Binder design against endoribonuclease YbeY from Leptonema

Target sequence: MKPLTHRILLDDSGLLHTEQLDRLKSNLMLCLDFIAESEEAGDLFELSVSFVTDEEIRQINREFREKDKATDVLSFSQFEGEPMPTPDGVQPLGDLIVSVETARKQSAEIGHSEEYELNRLLVHGLFHLLGYDHEVSAEEERIMQGREDALLKLLEERGQIP

Starting minibinder sequence: GELSEDELRELFEEYADDFLEDIRNSEDPDPFSEENLIKLSEFFQENKEELRDRGVRLKHIVPFRHRLRDRIIEELRQ

Modelled complex:
Amino acid sequence: MKPLTHRILLDDSGLLHTEQLDRLKSNLMLCLDFIAESEEAGDLFELSVSFVTDEEIRQINREFREKDKATDVLSFSQFEGEPMPTPDGVQPLGDLIVSVETARKQSAEIGHSEEYELNRLLVHGLFHLLGYDHEVSAEEERIMQGREDALLKLLEERGQIP
Amino acid sequence: GELSEDELRELFEEYADDFLEDIRNSEDPDPFSEENLIKLSEFFQENKEELRDRGVRLKHIVPFRHRLRDRIIEELRQ
């Protein structure tokens, strides 16, 4: 059977309300549509996201990235942004681990809503899954930021950020 | 989930062994051919779905699957 939509898998550690998860999933659908139009028309993607605590993301970061600290988002790219042949035409982008507690702290520091910050972190993580790496060069950082800004503007205009 | 870290590791190692045997038996000698890359994509999709159906949380699945991906790719390049 050929899929008709992107495949988005979400879970959390009881940190978010069902309505928040539904809105975040709807926004991710818009993000993946934007990405599909930018890369190749008509592509479908698979993405999974787990929303976790600071302690949980710190443990994952320590064990799998050799850094013993909390962070806002970890990305685990399936094929480093490279298009791959798949049995059903759905491209596996990979997985994101997002700290809700860090998002809450960052939103308070910046002065925007917690849910806006969660969307910002998701957009940031998506471009990492596509192979952008702002730690490589300042030029790549500027390109990635411009793409993130465009997608966040799309979410502000057409998405669900209460 | 219900699986311990050691049980997850052991399960992923079994998945890898089964997959690598499939590639050794494939018609295309290039492990990175389109046919074999499709098999790799199926392998990861099915394993994630199976573990999620068993109630294993993504936070436990994701890091082990990524490490296993690296191992499989390294072995195929040998």

All complexes described here were modeled, and the binding outcomes are predictions from those models rather than measurements.

The first design carried Q45R in the binder's second helix, where Gln45 had only grazed the target's Arg7, Glu46 and Asp88. Predicted binding was improved. Arg45 formed salt bridges with Glu46 and Asp88 and a hydrogen bond to the target backbone at Val90, while binder Glu42 lost its contact with target Pro87. Reaching the acidic groups with a long, positive side chain probably outweighed the repulsion from nearby Arg7. This design became the parent sequence.

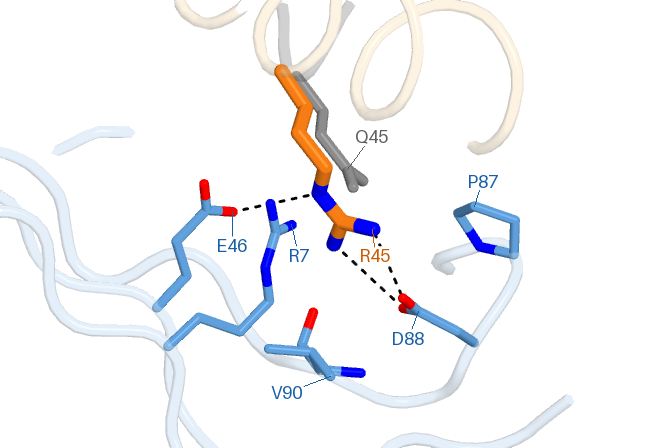
Q45R with target Arg7, Glu46, Pro87, Asp88 and Val90, showing the old side chain in gray, the new one in orange and target residues in blue. Only one of the repeated predictions is pictured each time, with dashes for its possible hydrogen bonds; the text follows the consensus of the predictions, so the two can differ.

The next design combined L37M, F44Y and E49K in the second helix with F64W in the third. Binder Leu37 had rested on target Met84 and Pro85, Phe44 had brushed target Gln78, Glu49 had formed a salt bridge with target Arg7, and binder Phe64 had lain against the target's own Phe64. The combination ranked worse and was dropped. Met37 kept the leucine's contacts and Tyr44 settled against Gln78, but neither Lys49 nor Trp64 held a steady contact with the target. Losing the salt bridge or the aromatic pairing could explain the decline, although the mutations were not separated.

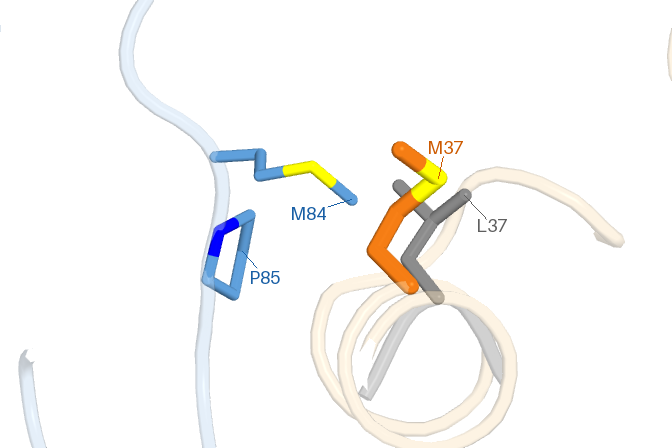
L37M beside target Met84 and Pro85.

E5K, I38K, F64I and R67I were then made together. Glu5, in the binder's first helix, had sat near the like-charged target Glu63, and Ile38 had covered the target loop at Pro85, Thr86 and Pro87. Binder Phe64 and Arg67 had both leaned on target Phe64, with Arg67 also hydrogen bonding to the backbone of Glu63. Predicted binding was greatly reduced, and the parent sequence stood. Lys5 gained a salt bridge with Glu63, but Lys38 no longer reached Pro87, Ile64 made only a glancing contact, and Ile67 kept the packing without the hydrogen bond. Binder Arg69 also lost its salt bridge to target Glu80. The new charge pair apparently could not offset these losses, and no single mutation can be blamed.

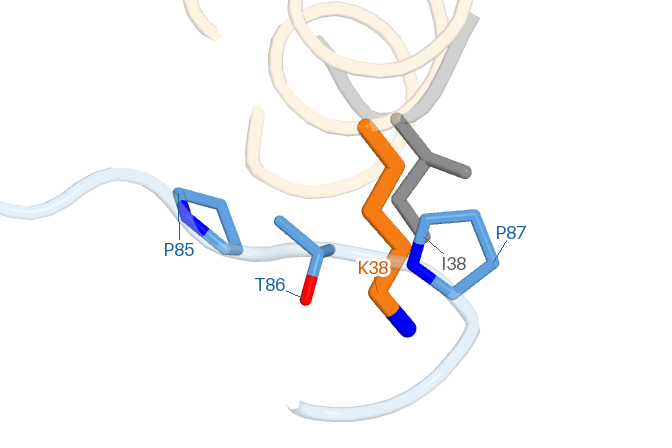
I38K beside target Pro85, Thr86 and Pro87.

P63A changed a proline in the binder's third helix that had nestled against target Ile60 and Phe64. This design ranked far worse and was not kept. The model could not place the binder on the target with confidence, so there were no new contacts to interpret. The proline ring may both fill this hydrophobic site and fix the local backbone shape in a way that alanine cannot.

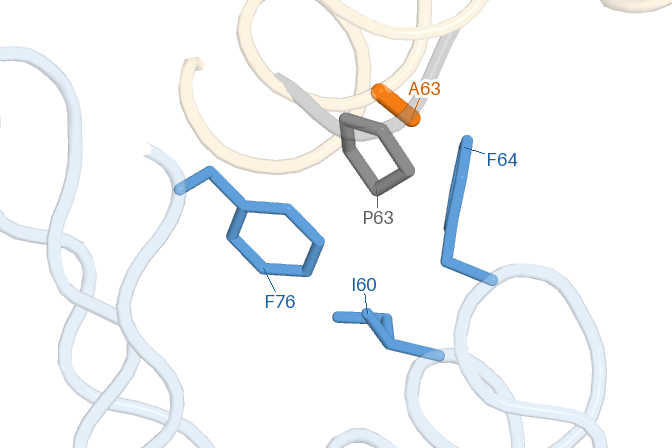
P63A with target Ile60, Phe64 and Phe76.

Farther along that helix, R65Q replaced an arginine that had hydrogen bonded to target Gln78 and formed a salt bridge with target Asp95. Predicted binding was improved, and the mutation joined Q45R in the parent sequence. Gln65 had no lasting contact with the target. Elsewhere, binder Leu40 took over from Leu37 against target Met84, and binder Arg69 lost its hydrogen bond to the Gln78 backbone. These contacts do not explain the gain. One possibility is that the arginine had been crowding a site where binder Lys48 could already pair with Asp95.

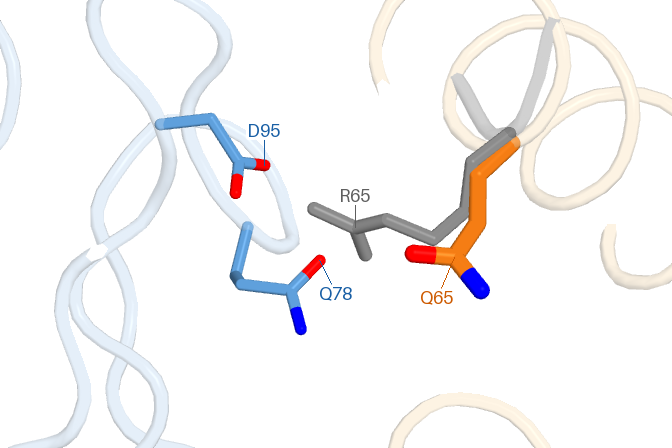
R65Q with target Gln78 and Asp95.

P63A was also tested in this updated parent sequence, where binder Pro63 contacted target Ile60, Phe64, Phe76 and Ile97. Predicted binding was sharply reduced, and the proline stayed. Ala63 touched only target Phe64, and the binder's Leu40, Arg57 and Leu58 each lost a contact as well. The result in both backgrounds suggested that a methyl group was too little for this hydrophobic patch, and that the proline might also help position the surrounding interface.

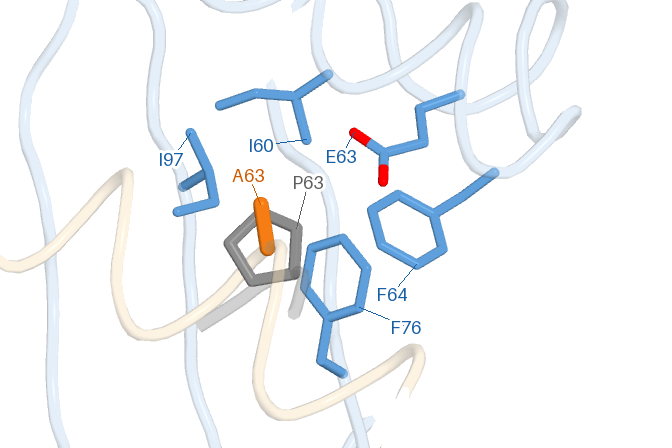
P63A with target Ile60, Glu63, Phe64, Phe76 and Ile97.

E34D shortened an acidic residue in the binder's second helix that had lain against target Pro85. Predicted binding was essentially unchanged, so the mutation was not adopted. Asp34 still touched Pro85, although binder Leu40 left target Met84 and binder Ser41 lost a hydrogen bond to the Pro85 backbone. The contact at position 34 seemed not to depend on the extra length of glutamate.

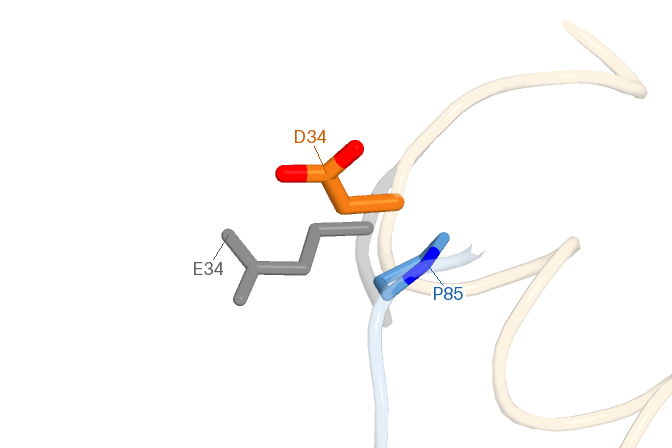
E34D beside target Pro85.

L58V altered a residue in the binder's third helix. Leu58 had packed against target Leu9, Leu10, Asp11 and Ser48, and its backbone had hydrogen bonded to Asp11. The design ranked worse and was set aside. Val58 preserved the hydrogen bond and the packing on Asp11 but lost the leucine's other contacts. Valine is hydrophobic too, but it is shorter and branches closer to the backbone, so it probably could not reach across the target's strands.

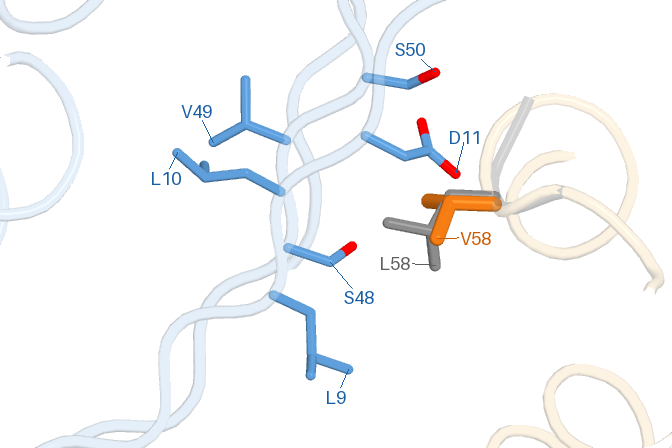
L58V with target Leu9, Leu10, Asp11, Ser48, Val49 and Ser50.

At the same position, L58K put a long, charged side chain where the leucine had met target Leu9, Leu10, Asp11 and Ser48. Predicted binding was reduced by a wide margin, and Leu58 was retained. No reliable bound arrangement emerged. Despite the nearby Asp11, burying a charge against this partly nonpolar surface was probably costly. Taken with the valine result, this suggested that the site needed both reach and hydrophobic character.

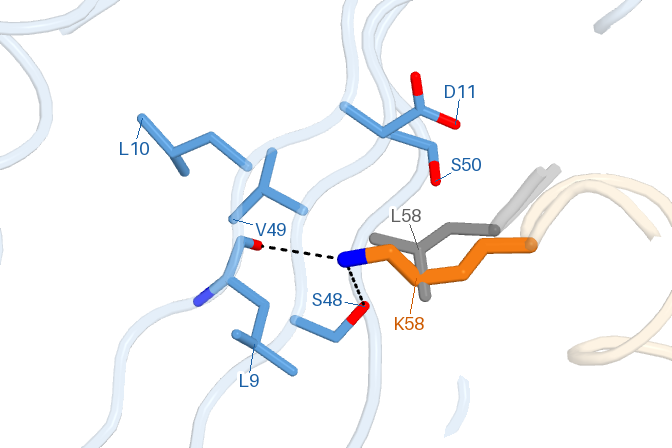
L58K with target Leu9, Leu10, Asp11, Ser48, Val49 and Ser50.

R52Q removed a positive charge from the binder's second helix, where Arg52 had rested on target Leu9. The design ranked about level with the parent sequence and was not carried forward. Gln52 only skimmed Leu9, and a few contacts elsewhere were exchanged. Neither the arginine's charge nor its close packing appeared to contribute much.

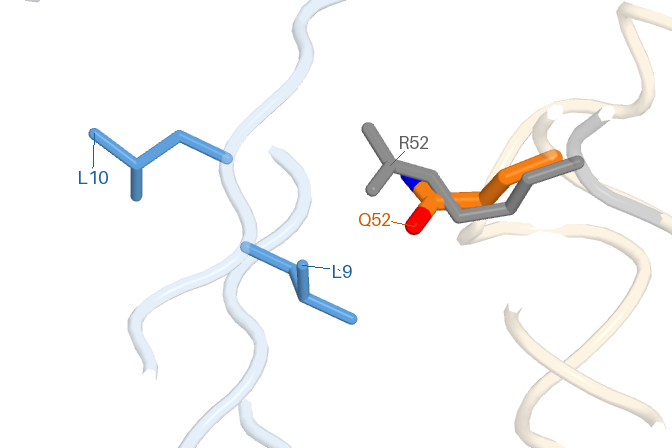
R52Q with target Leu9 and Leu10.

I38N introduced a polar side chain where binder Ile38 had covered target Pro85, Thr86 and Pro87. Predicted binding was little changed, and the isoleucine remained. Asn38 kept contact with Pro85 and Thr86, lost Pro87, and added a hydrogen bond to the Thr86 backbone. That bond may have compensated for the lost packing, since an exposed loop offers backbone polar groups as well as nonpolar rings.

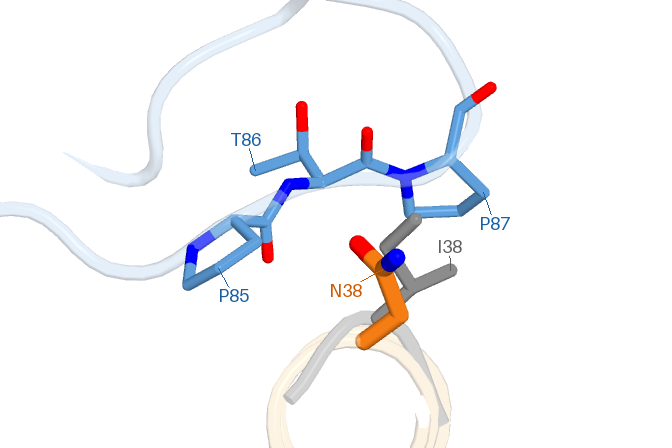
I38N beside target Pro85, Thr86 and Pro87.

V62A trimmed the binder residue just before Pro63, where Val62 had pressed against target Phe76 and Asp95. This design ranked better and became the parent sequence. Ala62 touched only Asp95. Elsewhere, binder Phe44 came to rest on target Gln78, Lys48 hydrogen bonded to target Ser48, and Arg69 regained its bond to the Gln78 backbone, while binder Leu40 and Leu58 each gave up a contact. The smaller side chain may have let neighboring parts of the binder settle more comfortably, and alanine also favors a helix more than valine does.

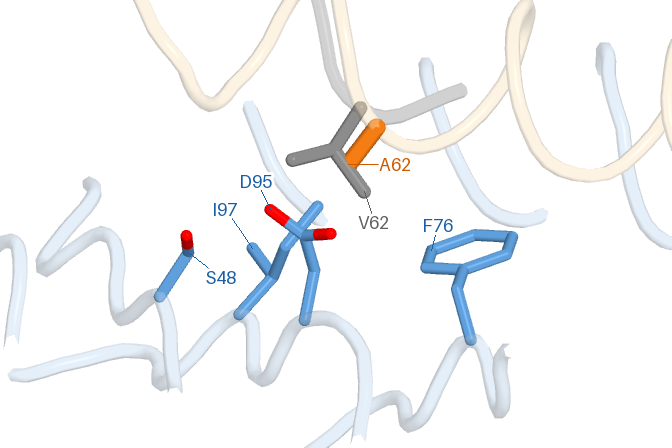
V62A with target Ser48, Phe76, Asp95 and Ile97.

K39A changed a lysine in the binder's second helix that had made no persistent contact with the target. Predicted binding was unchanged, and the mutation was left out. Ala39 did not engage the target either, consistent with a position outside the interface.

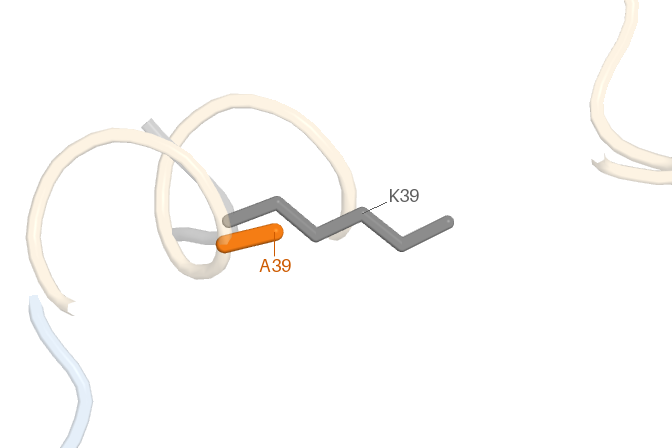
K39A, with no target residue close enough to be drawn.

In the same helix, L37A cut back the leucine that had lain on target Met84 and Pro85. The ranking stayed about the same, and the parent sequence kept its leucine. Ala37 touched Pro85 alone. Binder Phe44 lost target Gln78, while His66 and Arg69 gained contacts with target Ser77 and Glu80, respectively. A large side chain at position 37 appeared dispensable, unless these shifts made up for its loss.

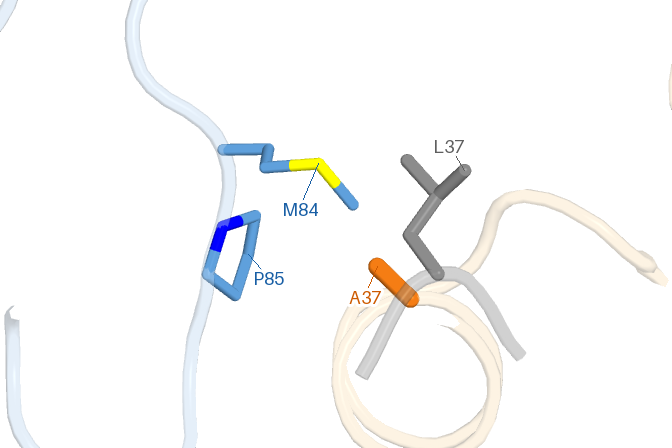
L37A beside target Met84 and Pro85.

R52F placed an aromatic ring at binder position 52, where the arginine in the current parent sequence packed against target Leu9 and formed a salt bridge with target Asp11. Predicted binding was again about unchanged, and Arg52 stayed. Phe52 lay against both Leu9 and Asp11, exchanging the charge pair for packing. With arginine, glutamine and phenylalanine all ranking similarly, this position seemed to have little chemical preference.

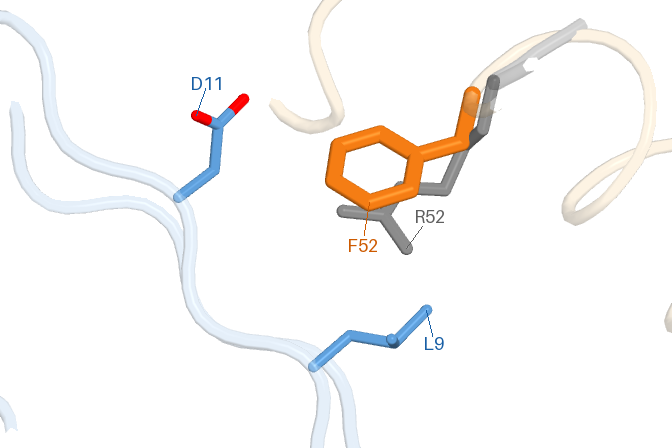
R52F with target Leu9 and Asp11.

Another design combined E5H, E34P, S41V and K48R. Binder Glu5 had been close to the acidic target Glu63, and Glu34 had touched target Pro85. Ser41 had made only light contact with the target loop from Met84 to Pro87, while Lys48 had hydrogen bonded to target Ser48 and paired with target Asp95. Predicted binding was improved, and all four mutations were kept. His5 replaced the charge repulsion with a hydrogen bond to Glu63, Pro34 stayed on Pro85, and Val41 fitted against target Phe79, Met84 and Pro87. Arg48 kept the Asp95 salt bridge without the bond to Ser48, and binder Arg52 lost its salt bridge to target Asp11. Relief of the repulsion and fuller hydrophobic packing were both plausible contributors, but none of the mutations was tested alone.

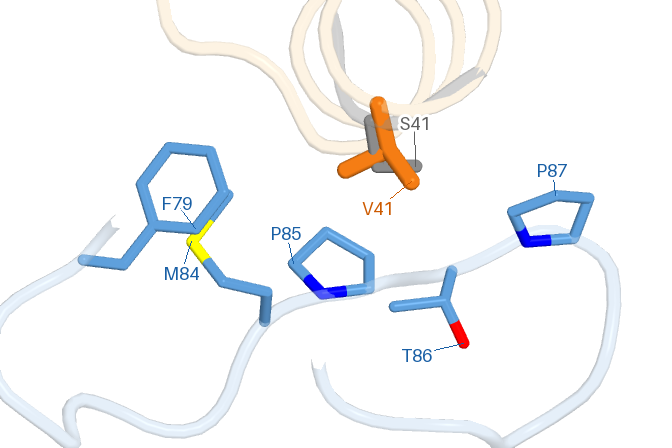
S41V with target Phe79, Met84, Pro85, Thr86 and Pro87.

This last design was the best overall. It carried E5H, E34P, S41V, Q45R, K48R, V62A and R65Q, ranked far better than the starting sequence, and had a confidently predicted interface.

Final sequence: GELSHDELRELFEEYADDFLEDIRNSEDPDPFSPENLIKLVEFFRENREELRDRGVRLKHIAPFQHRLRDRIIEELRQ

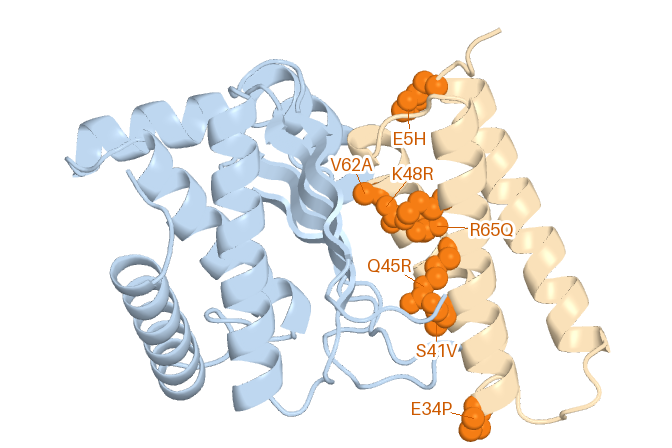
The final complex, with the target in pale blue, the binder in pale orange and side chains that differ from the start as orange spheres.

The predictions favored a binder anchored by Pro63 on the target's Ile60, Phe64 and Phe76, and by Leu58 on the target strand around Leu9 and Asp11. Alanine at 63 and a shorter or charged side chain at 58 were the clearest substitutions to avoid. The models also preferred arginine at binder position 45, reaching target Glu46 and Asp88, and a small alanine at 62. At 65 they favored neutral glutamine over arginine, even at the cost of a salt bridge, with the basic residue at 48 left to pair with target Asp95.

With less certainty, because the evidence came from combined mutations, the predictions favored valine at binder position 41 against target Phe79, Met84 and Pro87, and a nonacidic hydrogen-bonding residue at 5 near target Glu63. They also supported keeping the binder's Glu49, Phe64 and Arg67, which were replaced only in designs that ranked worse. Binder positions 34, 37, 38, 39 and 52 tolerated the single substitutions tried, with no clear change in predicted binding.